# Editing a helical minibinder against an SCP2 domain

The site on this SCP2 domain-containing protein poses a problem of nonpolar fit. It is mostly helical and rich in methionine, with a phenylalanine, a leucine and a few polar residues alongside. Methionine is greasy and flexible, so a partner must bury a surface that offers few directional bonds to hold it in register.

Target sequence: MAVFLTDEWFEQVEKMGQEAGELNLPPALANMIVNLKVSDAEQDIEANFANGLLHRGLNDAATTTLLLDRSILQSIITDFDTNEIMGAFMGGKIRVEGDMSQLMAVQTARPSTEQKELYSRIKSMTTMA

Starting binder sequence: SNFTRRERRMAQRAQRELAATTDLKVWRRFARSLSIEDVQVLTLYLMQSFVDEGGNPEIAEYIKVSFKVYKERLAEAAAQ

Modelled complex:
């Protein structure tokens, strides 16, 4: 069990991703690199989505940065609620810097069975503290 | 913004259609007449315009329509 977005949480996500092995990502997700600046009550958390996994820190290869609150990211990652991303954008809850096309891609991406299974396990080990 | 030539042409068409109608049914018919790629570009153009105008709710309504059309077209393509 690890608290969401802590260093320990990111370490566990990385370990679980390595243990999961091949994720069989479609090319759109395999090539997706998106930075996240996540607002937390006391400080912002920097992360990136790459290779089907969430990682600590910004990725210089990304052309898109999403700025969003912790609760919005929680819905996307732990509840698989990507259908609300466009609505959150239009409501001002997600801001985009850089390439807007990645926002549409995130909204319409279809994760593999392996990726969905991995994120189900990540949700099970995650404490929202 | 650094739109490609294709994106600039789609932006010009979108501007003309926005000037010609305020009816969302007409807007939906326009979006449905486009290729999947063109409706994607249309939606991206509207998203950028939304940001540039500080979150204009009229543009948000056009985004809702064009993005719904885009998702419908993706689903139709996947069903074939």
């Amino acid at each position: 069990m690890a608290v969401f977005l802590t260093d320990e949480w990111f370490e566990q996500v990385e370990k679980m991703g390595q243990e999961a092995g091949e994720l069989n990502l479609p090319p759109a997700l395999a090539n997706m690199i998106v930075n996240l600046k996540v607002s937390d009550a006391e400080q912002d958390i920097e992360a990136n989505f790459a290779n089907g996994l969430l990682h600590r820190g910004l990725n210089d290869a990304a052309t898109t940065t999403l700025l969003l609150d912790r609760s919005i990211l929680q819905s996307i990652i732990t509840d698989f609620d990507t259908n609300e991303i466009m609505g959150a954008f239009m409501g001002g809850k997600i801001r985009v810097e850089g390439d807007m096309s990645q926002l549409m891609a995130v909204q319409t991406a279809r994760p593999s069975t392996e990726q969905k299974e991995l994120y189900s396990r990540i949700k099970s080990m995650t404490t929202m503290a | 913004s650094n739109f490609t030539r294709r994106e600039r042409r789609m932006a010009q068409r979108a501007q003309r259609e926005l000037a010609a109608t305020t009816d969302l049914k007409v807007w939906r018919r326009f979006a449905r007449s486009l290729s999947i790629e063109d409706v994607q570009v249309l939606t991206l153009y509207l998203m950028q315009s939304f940001v540039d105008e500080g979150g204009n709710p009229e543009i948000a309504e056009y985004i809702k329509v064009s993005f719904k059309v885009y998702k419908e077209r993706l689903a139709e393509a996947a069903a074939q």

Every structure described here, and every gain, loss or lack of change, was estimated by computation rather than measured. Each variant was made from the parent sequence, meaning the best design up to that point, and its edits were discarded unless stated otherwise. The binder has 80 residues, and every residue named with a higher number belongs to the target.

## M47→K and Q48→Y

In the binder's third helix, M47 lay against target M86, F89, M100, L103 and M104, while Q48 only grazed M100. The pair of edits was predicted to be severely damaging. The binder could no longer be placed reliably, plausibly because lysine brought a charge into a nonpolar cluster, although the tyrosine may have contributed.

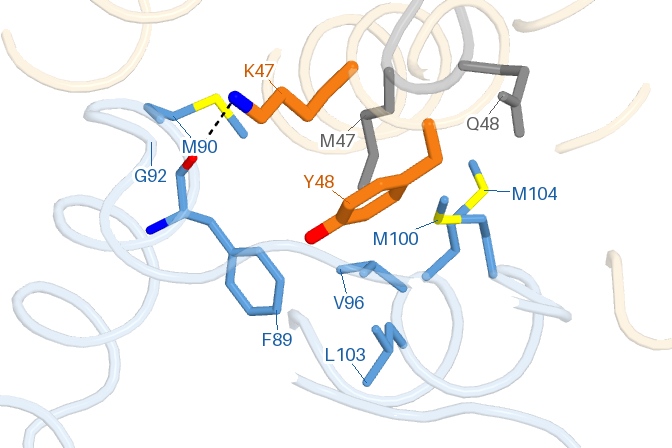
M47→K and Q48→Y are shown with old side chains in gray, new ones in orange, and target residues including F89, M100 and M104 in blue. Dashes in these pictures mark polar contacts in a single prediction; the text goes by what most predictions agree on, which may be fewer bonds.

## L44→Y and I63→V

Binder L44 covered target M100, S101 and M104, and I63, in the fourth helix, met M86 and M90. This variant underperformed in silico. Its docking was uncertain, so crowding by tyrosine and lost packing from the shorter valine were only possible explanations.

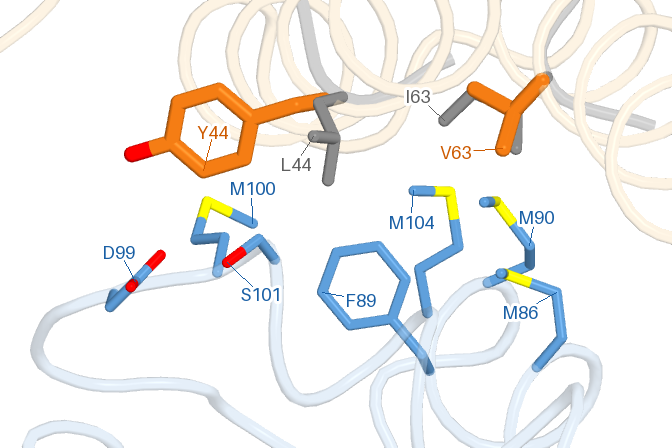
L44→Y and I63→V appear with target residues including M86, M90, M100 and M104.

## Y70→I and L74→Y

Farther along the fourth helix, Y70 touched target M104 and T108, and L74 touched T108. The edits were computed to be unfavorable. Y74 still met T108, but I70 lost M104 and scarcely reached T108, suggesting that isoleucine could not span the gap the ring had filled.

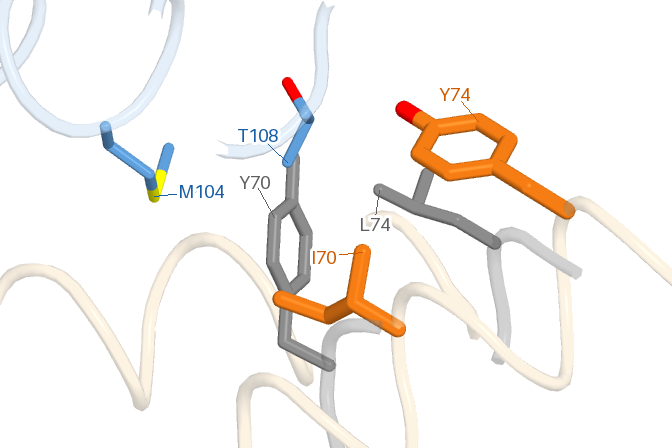
Y70→I and L74→Y are drawn beside target M104 and T108.

## A60→M and I63→Y

Both A60 and I63 rested on target M90, and I63 also reached M86. Enlarging them together was computed to be highly unfavorable. No dependable arrangement of the complex emerged, perhaps because two bulky side chains held the fourth helix away from M90.

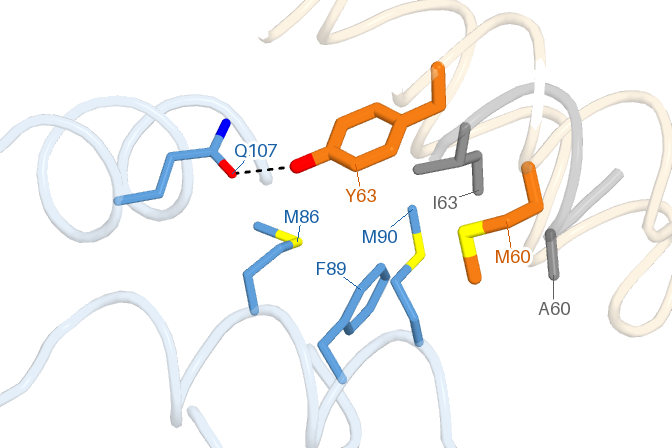
A60→M and I63→Y are shown with target M86, F89, M90 and Q107.

## Q48→K and F67→M

Q48 brushed target M100, whereas F67 spread across M86, M104, Q107 and T108. These edits were predicted to be tolerated, with no clear gain, and the parent sequence stayed. K48 remained peripheral, and M67 kept M104 and Q107 while giving up the others. A flexible nonpolar chain apparently did enough of the ring's work.

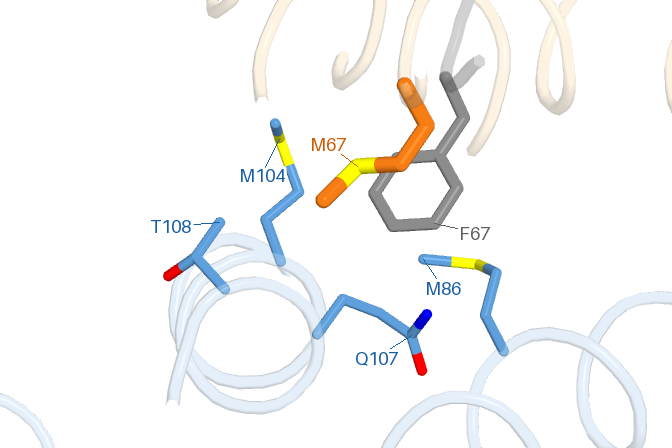
F67→M appears among target M86, M104, Q107 and T108.

## Q15→K and S49→K

Neither Q15, in the first helix, nor S49, in the third, had lasting contact with the target. The variant outperformed its parent by a wide margin in silico, and both edits entered the parent sequence. The lysines made no persistent target contact either, so the contacts did not explain the gain. An effect on the binder's fold or overall charge was possible.

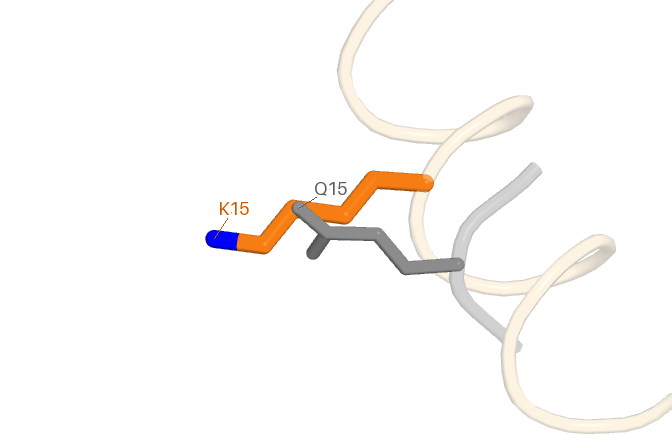
Q15→K is shown with no target residue near enough to draw.

## L44→M and V51→I

L44 sat against target M100, S101 and M104, and V51 against F89 and M100. Together the edits were predicted to be damaging. M44 lost M104, while I51 kept both partners. Weaker coverage of M104 or a poor fit for isoleucine's extra carbon could have been responsible.

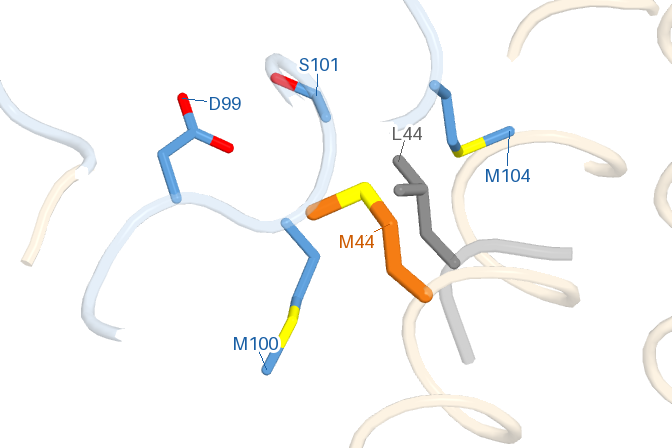
L44→M is drawn with target D99, M100, S101 and M104.

## Q40→R and F50→N

Q40 leaned on target M104, and the F50 ring on F89 and M90. This variant fell far behind, underperforming the parent sequence in silico. R40 retained M104, but N50 lost M90 and only skimmed F89. Replacing an aromatic face with a small polar amide was the likelier cause, though neither edit was tested alone.

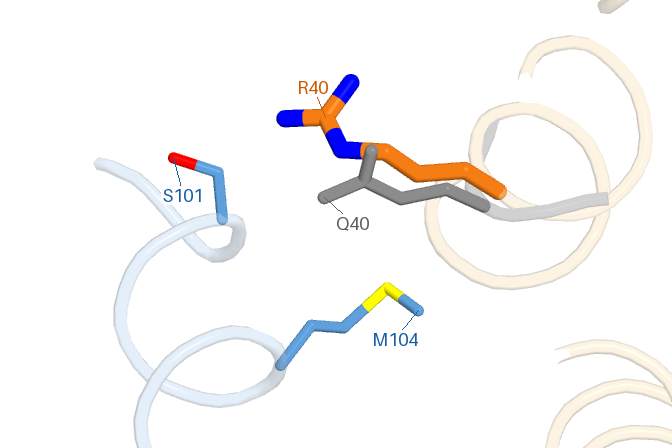
Q40→R appears beside target S101 and M104.

## T43→W and F67→I

T43 touched only target M104, while F67 contacted M86, M104, Q107 and T108. The combination was computed to be unfavorable. W43 took over the former partners of F67, I67 kept just M86, and binder K71 gained a hydrogen bond to target N83. However, L44 lost S101, Y70 lost M104 and L74 lost T108, suggesting that the new packing came at its neighbors' expense.

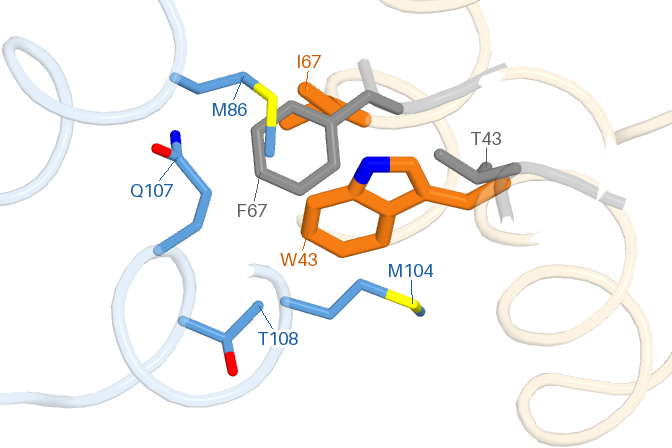
T43→W and F67→I are shown with target M86, M104, Q107 and T108.

## T43→L and K64→V

In the parent sequence, T43 met target M104 and K64 lay along M90. These edits were predicted to be strongly damaging. Both new residues kept those partners, and K71 again formed a hydrogen bond to N83, but A60 lost M90 and F67 lost M104. The added hydrophobicity may have unsettled nearby packing, and valine also tends to suit helices less well than lysine.

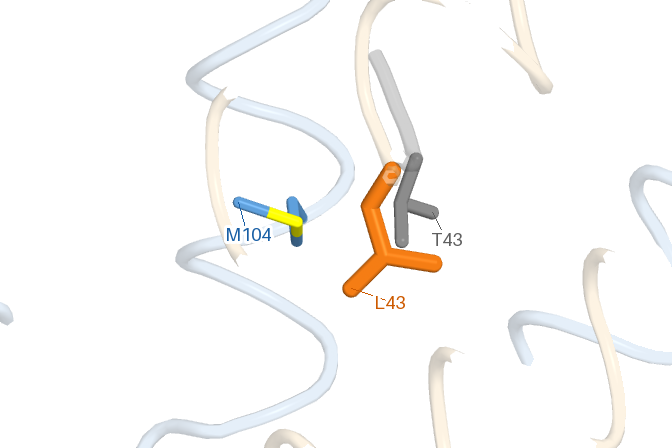
T43→L is drawn next to target M104.

## Q40→H and L44→A

A helical turn apart, Q40 contacted target M104, and L44 contacted M100, S101 and M104. The pair was predicted to be advantageous and joined the parent sequence. H40 reached both S101 and M104, while A44 only grazed M100 and M104. Binder Q48 settled onto M100, and Y70 left M104 and T108. The smaller residue and the new ring may together have let the third helix seat better.

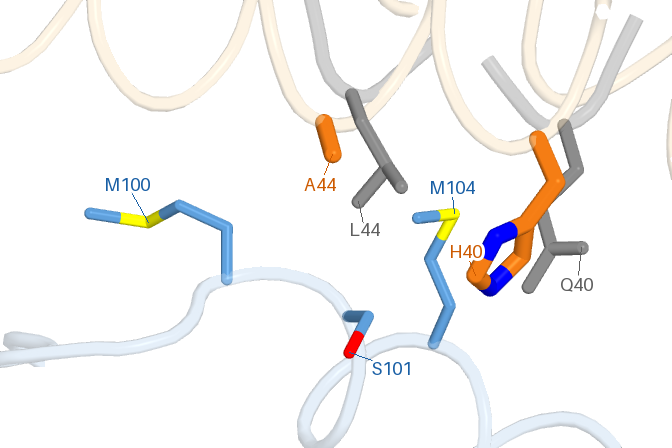
Q40→H and L44→A appear with target M100, S101 and M104.

## E37→P and D52→E

E37 and D52, toward opposite ends of the third helix, had no regular target partners. Editing both was computed to be very unfavorable. Neither new residue engaged the target, but Q48 lost its packing against M100. That hinted at an indirect change in the helix without identifying the responsible edit.

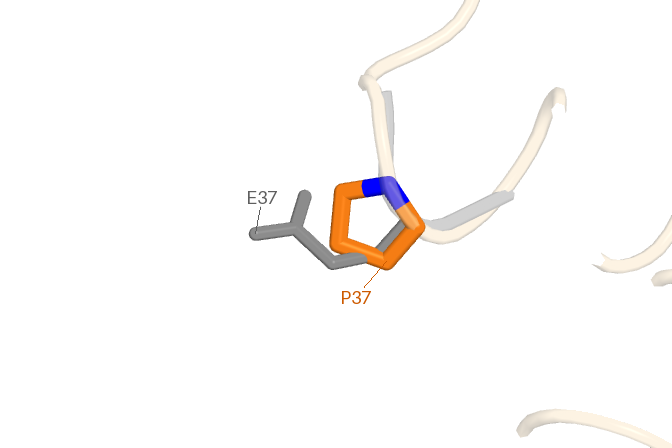
E37→P is shown with no target residue within drawing range.

## M47→G and Q48→D

M47 was nestled among target M86, F89, M100, L103 and M104, with Q48 now resting on M100. The variant underperformed badly in silico. G47 made only faint contact with F89 and M100, as did D48 with G98 and M100, and binder V51 lost M100. Glycine probably emptied the center of the interface, and both new residues may have weakened the helix.

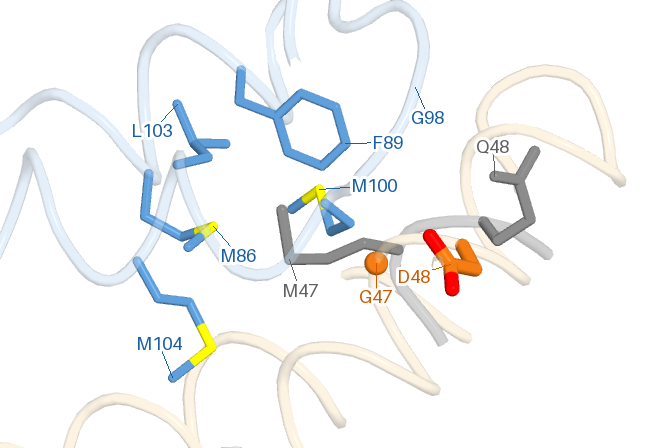
M47→G and Q48→D are drawn with target M86, F89, G98, M100, L103 and M104.

## S1→T and K71→H

S1, at the binder's terminus, had no stable target contact, and K71 lightly touched Q107 and T108. The edits were predicted to be highly damaging. The modelled complex became unreliable, a result that such sparse original contacts did not explain.

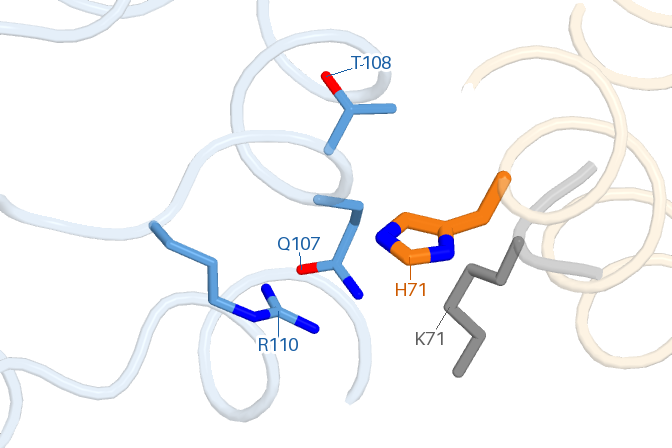
K71→H appears near target Q107, T108 and R110.

## W27→R and E37→P

Neither W27, in the second helix, nor E37 consistently touched the target. This pairing was computed to be favorable, and both edits were carried forward. R27 and P37 also stayed off the target, and H40 lost S101, so the contacts offered no explanation. Because E37→P had also appeared in an unfavorable variant, the accompanying edit or its interplay with proline probably mattered.

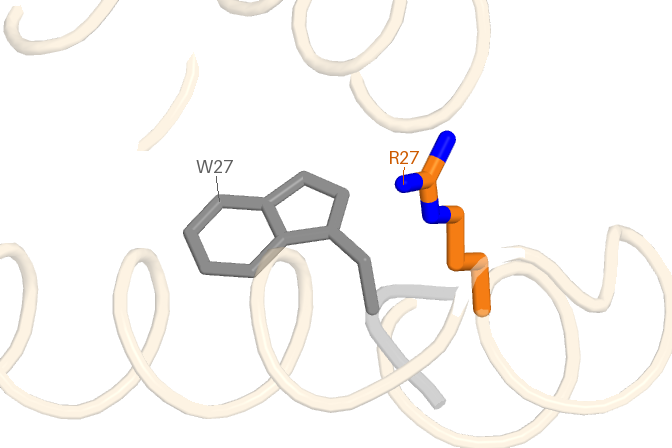
W27→R is shown without target residues, none being close enough to draw.

## T43→W and I63→V

T43 lay against target M104, and I63 against M86 and M90. In silico, the variant greatly underperformed the parent sequence. No trustworthy placement was found. Tryptophan may have crowded the area around M104 while valine thinned the packing near M90.

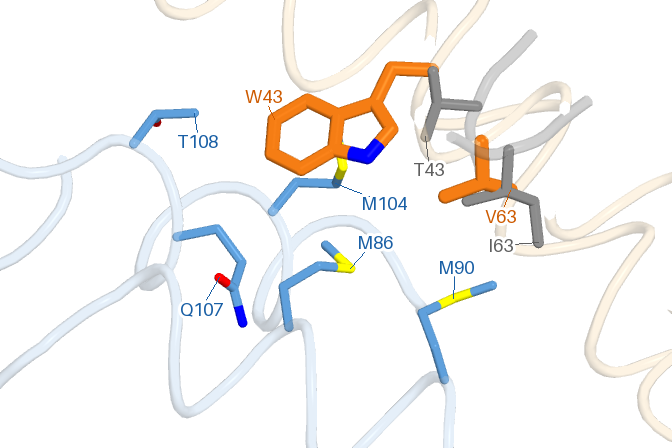
T43→W and I63→V are drawn with target M86, M90, M104, Q107 and T108.

## Q48→L and V51→I

Q48 and V51 shared target M100, and V51 also met F89. The outcome was computed to be strongly unfavorable. Both replacements kept their partners, but the binder shifted on the target. Isoleucine at 51 had now featured in two losing variants, consistent with limited room there, though it was never isolated.

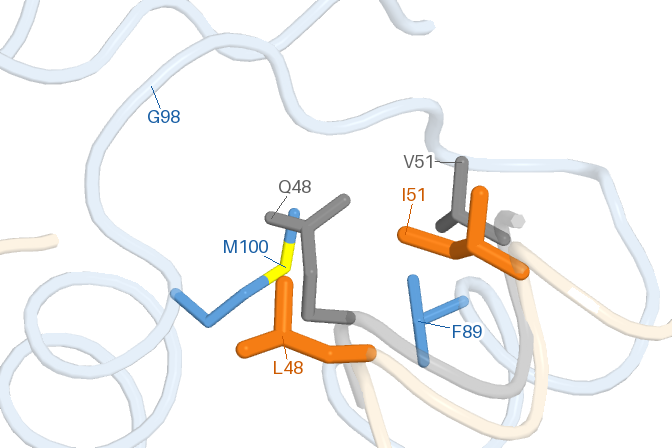
Q48→L and V51→I appear with target F89, G98 and M100.

## F50→W and L74→K

F50 covered target F89 and M90, while L74 rested on T108. Replacing them was predicted to be severely damaging, and the binder's position became uncertain. The larger ring may not have fitted, or lysine may have been a poor substitute for leucine's nonpolar contact.

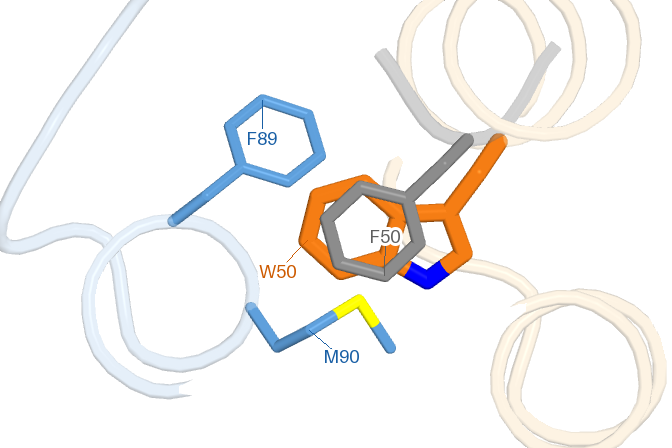
F50→W is shown beside target F89 and M90.

## R13→Y and A44→K

R13, in the first helix, had no sustained target contact, and A44 just brushed M100, S101 and M104. This variant underperformed heavily in silico. Y13 stayed off the target, and K44 made only glancing contact with D99, M100 and M104. A long charged chain probably suited this spot poorly despite the nearby aspartate, although Y13 could have affected the fold.

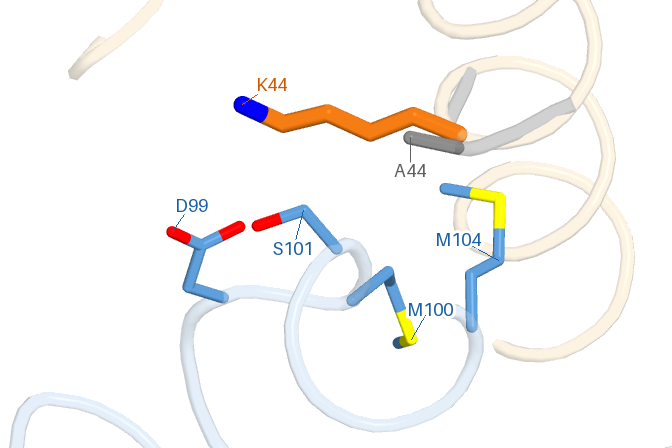
A44→K is drawn with target D99, M100, S101 and M104.

## The resulting design

The best design carried Q15→K, W27→R, E37→P, Q40→H, L44→A and S49→K. It far outperformed the starting binder in silico, and its interface was predicted with confidence.

Final binder sequence: SNFTRRERRMAQRAKRELAATTDLKVRRRFARSLSIPDVHVLTAYLMQKFVDEGGNPEIAEYIKVSFKVYKERLAEAAAQ

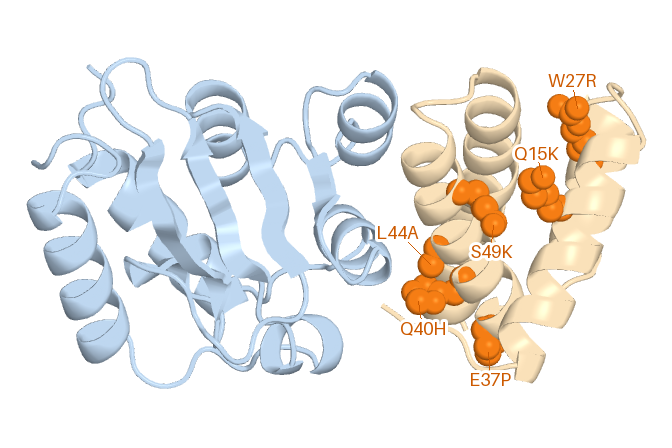
The whole final complex is shown with the target in pale blue, the binder in pale orange, and side chains that differ from the start as orange spheres.

## What this target wants from a binder

The predictions favored a nonpolar center supplied by the third and fourth helices. Binder M47 lay among target M86, F89, M100, L103 and M104, supported by the F50 ring on F89 and M90 and by compact V51 on F89 and M100. Small A60, branched I63 and the long chain of K64 gathered around M90. F67 bridged M86, M104, Q107 and T108, though methionine was tolerated there alongside Q48→K.

Around that center, the predictions favored moderately sized polar residues, with H40 and T43 on target M104 and Q48 on M100, plus a small alanine at 44 when paired with H40. K71 and L74 covered T108. Edits away from the interface also mattered, most clearly the lysine pair at 15 and 49.

The variants argued against charge or glycine at 47, asparagine or tryptophan at 50, resizing I63, and extra bulk at 43, 44, 51 or 60. Since all edits came in pairs, these remain inferences about individual positions. Overall, the predictions favored preserving the close fit of the center over adding more hydrophobic mass.